# A minibinder against the phosphopantetheinyl transferase Sfp

The starting design was a 66-residue, five-stranded minibinder laid against the 4'-phosphopantetheinyl transferase Sfp, or possibly one domain of it, from an unclassified Lachnospiraceae.

Target sequence: MRCIFAGLLFRYAFLQQGYGINEWQQIETTEGTYGKPYLIKYPTFHYSLSHSGEWVACAVDTKSVGIDIQEMKSWKLTLAKRFYHEEEFNRLLMLQRYDVDEQTKEFYRMWTAKESAVKWSGRGIGGGIQQFVTATDYKSIYDINQKQRINIRQYRVSRDYIVCVCSENNNFPDLPQQVNLEYQ

Starting binder: MERIDFKVDGVTVYEEKKEKEEDGYIYSITTKKFKYDGKYFKLIFYNEKKKGEKNLFIILILKIKN

This is the structural model for those sequences.
Amino acid sequence: MRCIFAGLLFRYAFLQQGYGINEWQQIETTEGTYGKPYLIKYPTFHYSLSHSGEWVACAVDTKSVGIDIQEMKSWKLTLAKRFYHEEEFNRLLMLQRYDVDEQTKEFYRMWTAKESAVKWSGRGIGGGIQQFVTATDYKSIYDINQKQRINIRQYRVSRDYIVCVCSENNNFPDLPQQVNLEYQ
Amino acid sequence: MERIDFKVDGVTVYEEKKEKEEDGYIYSITTKKFKYDGKYFKLIFYNEKKKGEKNLFIILILKIKN
Repeated sequence: MRCIFAGLLFRYAFLQQGYGINEWQQIETTEGTYGKPYLIKYPTFHYSLSHSGEWVACAVDTKSVGIDIQEMKSWKLTLAKRFYHEEEFNRLLMLQRYDVDEQTKEFYRMWTAKESAVKWSGRGIGGGIQQFVTATDYKSIYDINQKQRINIRQYRVSRDYIVCVCSENNNFPDLPQQVNLEYQ
Repeated sequence: MERIDFKVDGVTVYEEKKEKEEDGYIYSITTKKFKYDGKYFKLIFYNEKKKGEKNLFIILILKIKN
């Protein structure tokens, strides 16, 4: 079911960018070297999809874009020790003694930032979450391999869900557009 | 990881877009009603933009449970 709703969000975003129904009917996708999907005929239409729990998210842009939505639930410090940089992990360690609720929030802010950057990069195995270091203000993320900083923006979509979007463009919407679903 | 189901095997019952221009802004509502897996669904997309602006950076979120 989530795949169908993701496809419907993608279709709306495609048409909203100014493409027509005839162009939609001719959509063909392929994958880059590392498996990131893209449109064969529309190389300037970039998209990313994510889902977690009850939510589906779609981002589109004129340059490469990544989106990650994540339910904030139980997590393990060993996961952060394994995949996060020392500076990021040390911030989590400091919070362990003072504010465990903020620690959970910080873990998922870092997680979604890194995942959105991985999706933005399209590099797959060689560009895993270990290759990105989240800025403490959560406005950018550093790509270690390319020695460049990319813009991110985070949104709280409910008490238990966070969204991060990664893009070279800095004109992020103030809020995501929430699509309404009605069961008939 | 990122999968798109381009086969929307559900049947589109109708799709409608209504626009209204007011005070230099364009407001639009797109409604899509479709049937999937024996159930009927309605998606409602609200959009607002300044007249003449192109909004090419789009972020959509959808809650699939109430």

The binder's fifth strand paired with the target's backbone between Glu54 and Val60, and also at Gln177 and Val179. Its fourth strand paired with the target's C-terminal strand, while its sheet covered the target's N-terminal helix. All structures and binding outcomes here were computed, not measured. Each step was compared with the incumbent, the best design up to that point.

## Step 1: L56D+L62P+I64T

Binder Leu56 touched target Gln17 and Thr62. Binder Leu62 and Ile64 both paired with the target's backbone and packed against its Phe5 and Leu181. By prediction, this variant should bind far less tightly than the incumbent. Asp56 found target Asn171, but both strand positions lost their backbone bonds. Proline has no amide hydrogen to donate, which probably contributed.

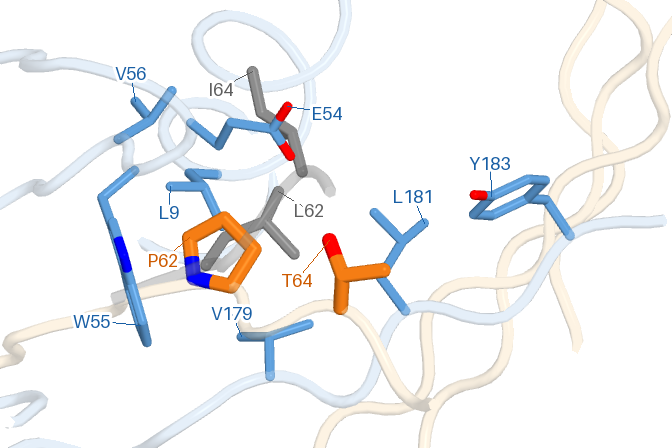
L62P and I64T near target Leu9, Val56 and Leu181, with old side chains gray, new ones orange and target residues blue. The close-ups each come from a single predicted structure, whose polar contacts are dashed; some don't hold up in repeat predictions, and the text doesn't count them.

## Step 2: F41V

Binder Phe41 lay against target Phe5, Leu181 and Tyr183. The variant was dropped, with far worse predicted binding. Valine kept the latter two contacts but no longer reached Phe5, suggesting that the ring had bridged the target's helix and C-terminal strand.

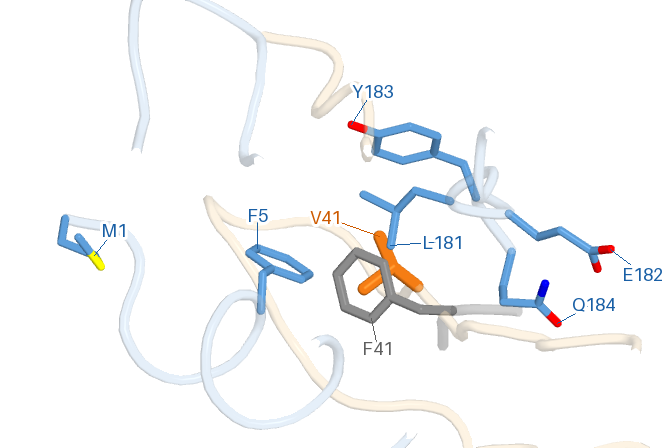
F41V beside target Phe5, Leu181 and Tyr183.

## Step 3: I61V

Binder Ile61 packed against target Trp55, Val157, Pro176 and Gln178. Following I61V, the binder was predicted to bind more strongly, and it became the incumbent. Valine kept the same partners and backbone bonds. The smaller branched side chain may have fitted more easily, but the contacts did not explain the gain.

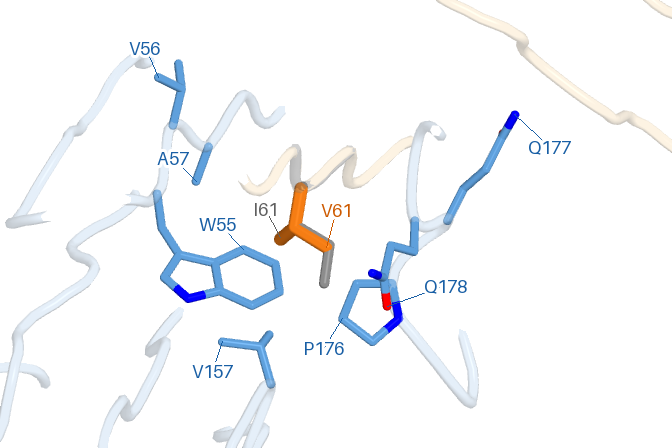
I61V among target Trp55, Val157, Pro176 and Gln178.

## Step 4: F45S+L56V+I59E

Binder Phe45 covered target Leu9, Tyr12 and Val179, Leu56 met target Gln17 and Thr62, and Ile59 sat among target Tyr155, Val165, Pro173 and Pro176. For this combination, predicted binding was much lower. No reliable complex emerged. Removing a ring and putting a charge in a hydrophobic pocket were both plausible causes.

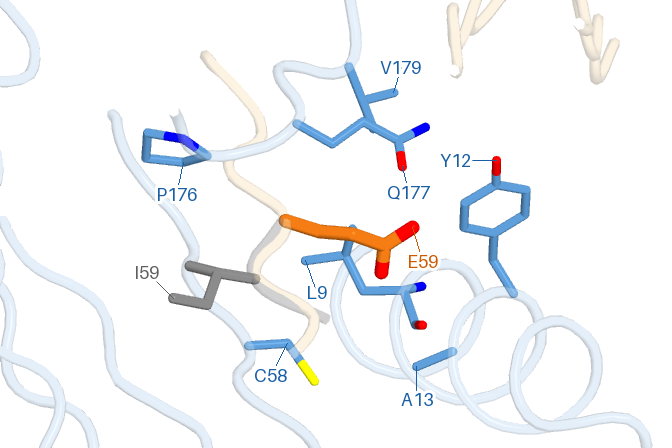
I59E with target Cys58, Pro176 and Gln177.

## Step 5: K32P+F34N+I59L

Binder Lys32 and Phe34 lay on the target's helix around Leu8, and Ile59 occupied the pocket beside target Tyr155. This variant was expected to bind less tightly than the incumbent. Leu59 kept the pocket contacts, whereas Pro32 and Asn34 made no lasting ones, so an uncovered helix seemed the likelier cause.

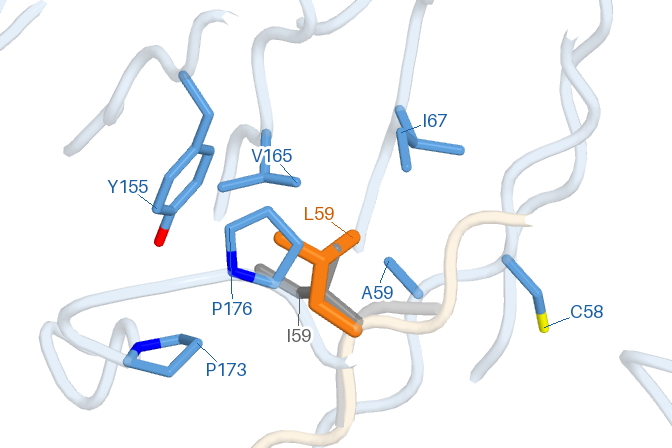
I59L among target Tyr155, Val165, Pro173 and Pro176.

## Step 6: F45Y+F57N+L60W

Binder Phe45 and Leu60 shared target Leu9, Tyr12 and Val179, while Phe57 nestled against target Val165, Phe172 and Pro173. The trio was discarded, its modelled binding being far worse. The binder could not be placed with confidence. Tryptophan may have crowded the core, and asparagine could hardly replace a ring's packing.

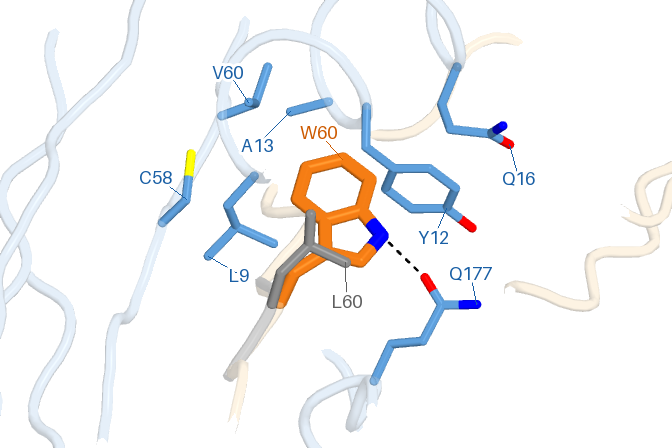
L60W near target Leu9, Tyr12 and Cys58.

## Step 7: Y40N+F45Y+K63R

Binder Tyr40 paired with target Gln184, Phe45 covered target Leu9, Tyr12 and Val179, and Lys63 lay against target Glu54 and Trp55. Following these changes, the binder was predicted to bind more weakly. Asn40 kept its pairing and Arg63 formed a salt bridge with Glu54. Tyr45 bonded to the backbone of target Leu8 but lost Leu9, so its hydroxyl may have displaced the ring.

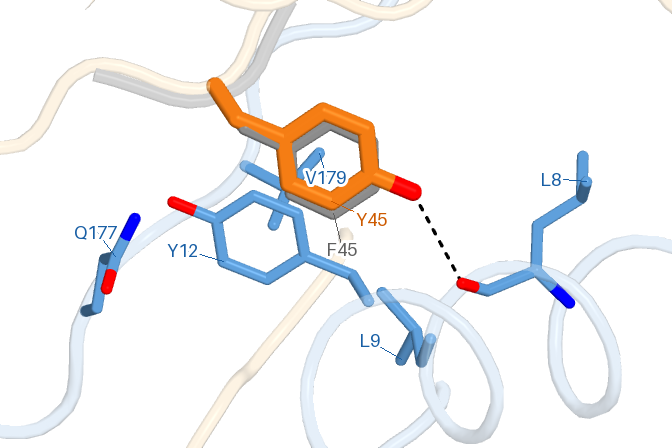
F45Y beside target Leu8, Leu9, Tyr12 and Val179.

## Step 8: K39R+K54H+L62V

Binder Lys39 grazed target Tyr183, Lys54 had no stable partner, and Leu62 packed against target Phe5, Leu9 and Val179. For this set, computed binding was higher, and all three changes were carried forward. Arg39 settled on Tyr183 and His54 reached target Gln17 and Gly18. Val62 lost Phe5 but kept its backbone pairing. The added peripheral packing may have helped, though no change was tested alone.

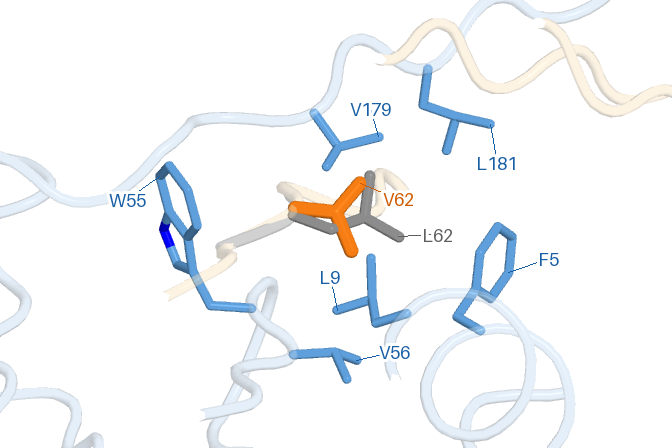
L62V near target Phe5, Leu9, Val56 and Val179.

## Step 9: F6E+E15Y+L56N

Binder Phe6 rested on target Leu8 and Arg11, Glu15 formed a salt bridge with that arginine, and Leu56 touched target Gln17 and Thr62. In the model, this variant should bind less tightly than the incumbent. Asn56 preserved its contacts, but Glu6 moved to target Trp24 and Tyr15 to target Leu15. Losing both partners of Arg11 was a plausible cost.

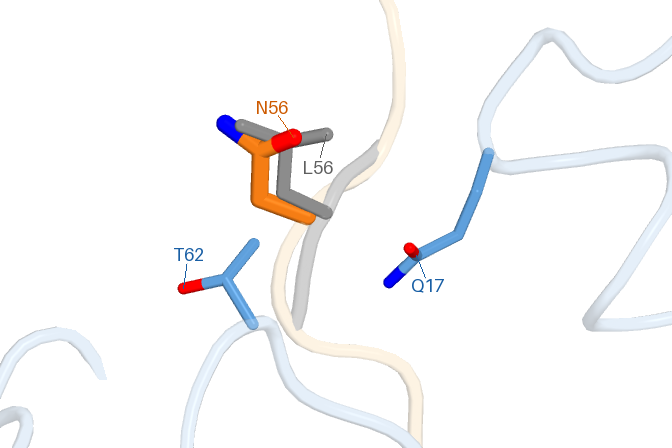
L56N beside target Gln17 and Thr62.

## Step 10: Y46K

Binder Tyr46 only brushed target Tyr12, Gln177 and Asn180. The variant was dropped, as predicted binding was far worse. Lysine still grazed the first two, and the binder's first strand rearranged its contacts. So small a local difference did not explain the loss; the ring may have supported the binder's own fold.

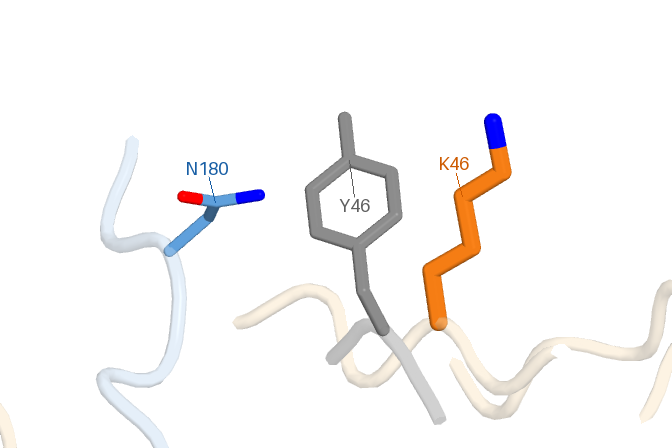
Y46K beside target Asn180.

## Step 11: F41M+V62I+K63N

Binder Phe41 touched target Met1, Phe5, Leu181 and Tyr183, Val62 touched target Leu9 and Val179, and Lys63 formed a salt bridge with target Glu54. Following these changes, the expected binding was weaker. Ile62 gained packing, but Asn63 lost the bridge and Met41 kept only Tyr183. That echoed F41V and again suggested a need for the ring.

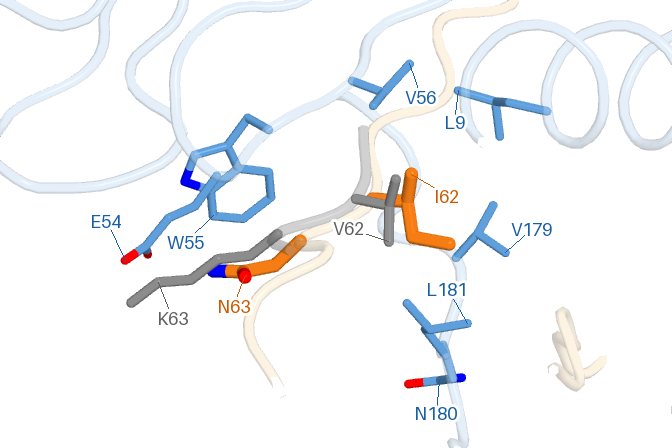
V62I and K63N near target Glu54, Trp55, Val56 and Val179.

## Step 12: E2D+F57Y+L60M

Binder Glu2 had no stable partner, Phe57 filled the hollow beside target Phe172, and Leu60 lay against target Leu9 and Tyr12. For this variant, predicted binding was lower. Asp2 stayed free and Met60 added contacts, but Tyr57 lost target Val165, Ser167, Phe172 and Pro173. The hollow may have had no room for a hydroxyl.

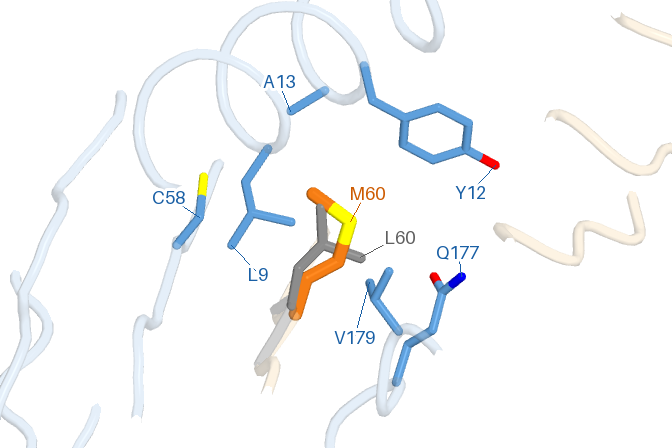
L60M among target Leu9, Tyr12, Ala13 and Cys58.

## Step 13: V8Y

Binder Val8 packed against target Gly7 and Leu8. The variant was expected to bind less tightly than the incumbent. Tyrosine merely grazed target Ile4, and binder Phe6 and Val13 both left target Leu8. The ring was probably too bulky to lie close against the helix.

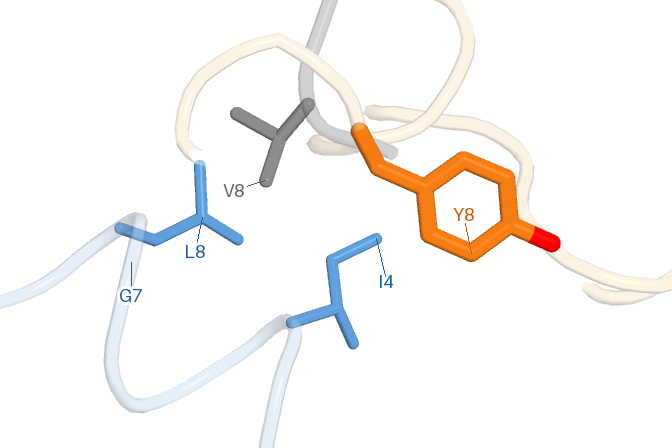
V8Y near target Ile4, Gly7 and Leu8.

## Step 14: F34M+L43E+K63A

Binder Phe34 and Leu43 both covered target Phe5 and Leu8, with Leu43 also reaching target Val179 and Leu181. Binder Lys63 paired with target Glu54. The combination was rejected, with far worse computed binding. No dependable arrangement was found. A carboxylate buried at position 43 was my main suspect, though it was never tested alone.

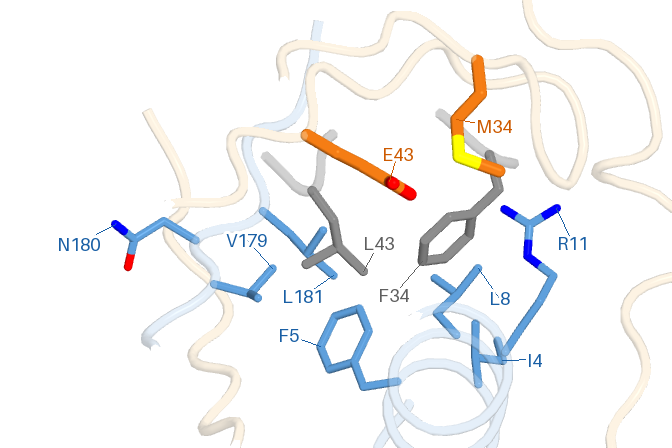
L43E and F34M near target Phe5, Leu8, Val179 and Leu181.

## Step 15: K32M+I44T+K49R

Binder Lys32 lay on target Leu8 and Tyr12, close to the like charge of target Arg11. Binder Ile44 touched target Glu182, and Lys49 was free. Following these changes, the binder was predicted to bind more strongly and became the incumbent. Met32 kept the packing without the repulsion, an appealing but unproven explanation. Thr44 lost Glu182 but kept its backbone bond to target Asn180, and Arg49 stayed free.

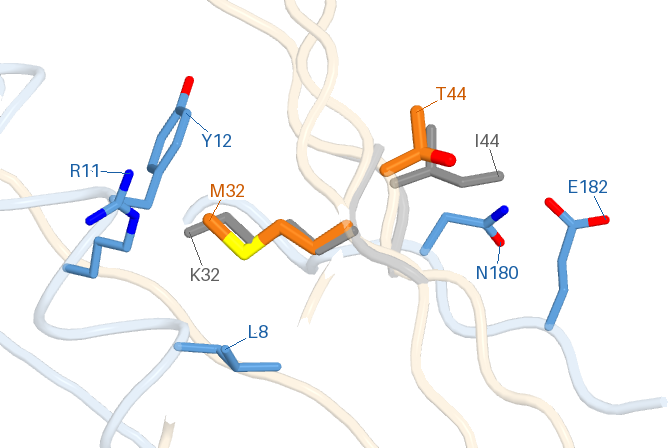
K32M and I44T with target Leu8, Arg11, Tyr12 and Asn180.

## Step 16: H54N+L60N+V61N

Binder His54 touched target Gln17 and Gly18, Leu60 covered target Leu9, Tyr12 and Val179, and Val61 sat among target Trp55, Val157 and Pro176. For the triple asparagine variant, modelled binding was lower. All three positions shed contacts, and Asn61 lost its backbone bonds to target Gln177 and Val179. Polar amides probably suited the hydrophobic core poorly.

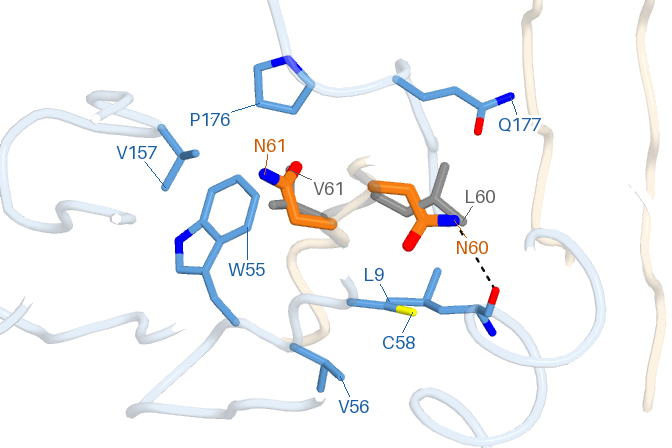
V61N and L60N near target Leu9, Trp55, Val157 and Pro176.

## Step 17: I4Q+N55P+K63H

Binder Ile4 touched target Ile21, Asn55 skimmed target Gln16 and Gln17, and Lys63 formed its salt bridge with target Glu54. By prediction, this variant should bind about as well as the incumbent, which stayed. Gln4 kept Ile21, Pro55 packed against Gln16, and His63 hydrogen-bonded to Glu54. These positions appeared tolerant, unless opposing effects cancelled.

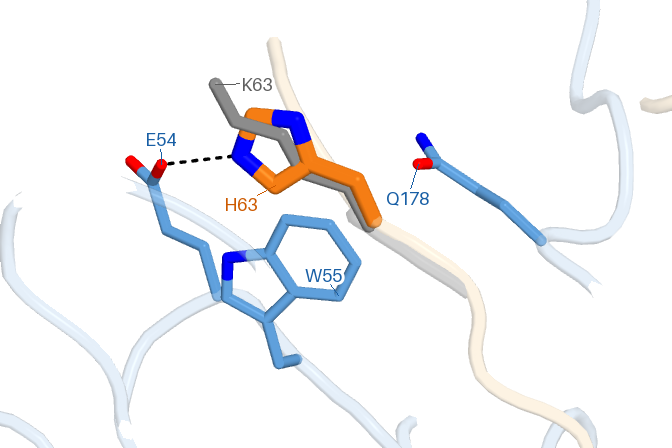
K63H beside target Glu54 and Trp55.

## Step 18: Y40N

Binder Tyr40 packed against target Gln184 and paired with its backbone. The prediction showed no real gain or loss, and the incumbent stayed. Asparagine preserved both interactions, so the ring seemed dispensable. In hindsight, the loss in step 7 more likely came from F45Y or K63R.

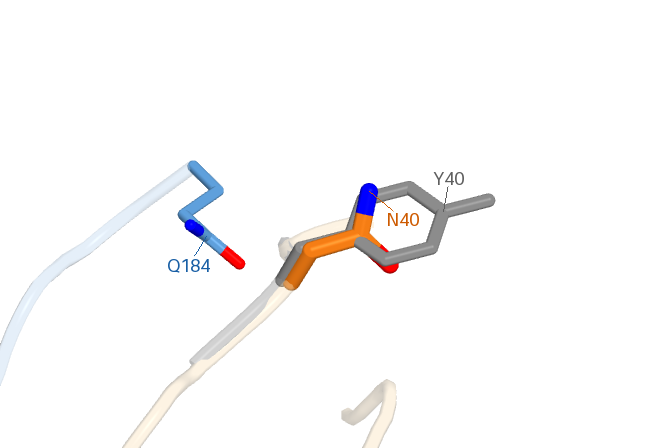
Y40N beside target Gln184.

## The final design

The best design came from step 15 and carried K32M+K39R+I44T+K49R+K54H+I61V+L62V. It had a confidently modelled interface and far better predicted binding than the start.

Final binder: MERIDFKVDGVTVYEEKKEKEEDGYIYSITTMKFKYDGRYFKLTFYNERKKGEHNLFIILVVKIKN

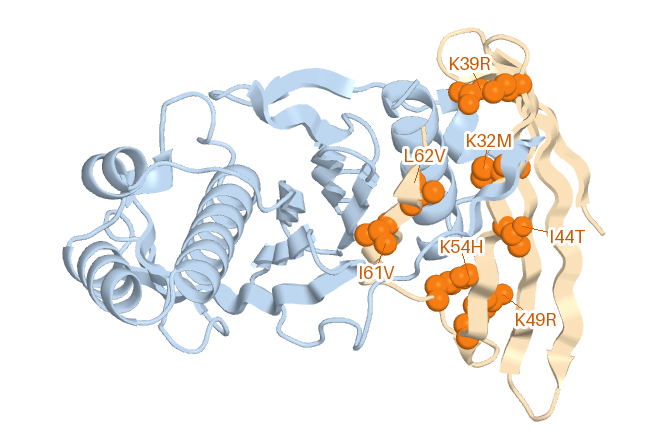
The final complex, with the target pale blue, the binder pale orange and side chains that differ from the start as orange spheres.

## What the target wants

The predictions favored a binder whose fourth and fifth strands paired with the target's backbone and packed hydrophobic side chains around it. On the binder, that meant aliphatic residues at 43, 59, 60, 62 and 64, and valine rather than isoleucine at 61. Phenylalanine was favored at 41, against target Phe5, and apparently at 34, 45 and 57. Binder Tyr46 mattered despite its sparse contacts.

Over the target's helix, the predictions favored compact valine at binder position 8, with weaker evidence for uncharged methionine at 32 and glutamate at 15, both near target Arg11. Binder position 40 accepted asparagine, and 63 seemed to suit lysine or histidine facing target Glu54.

The changes to avoid, judged mostly from combinations, were proline in the paired strands, charged or polar groups in the hydrophobic core, tryptophan at 60, and hydroxyls added to the rings at 45 and 57.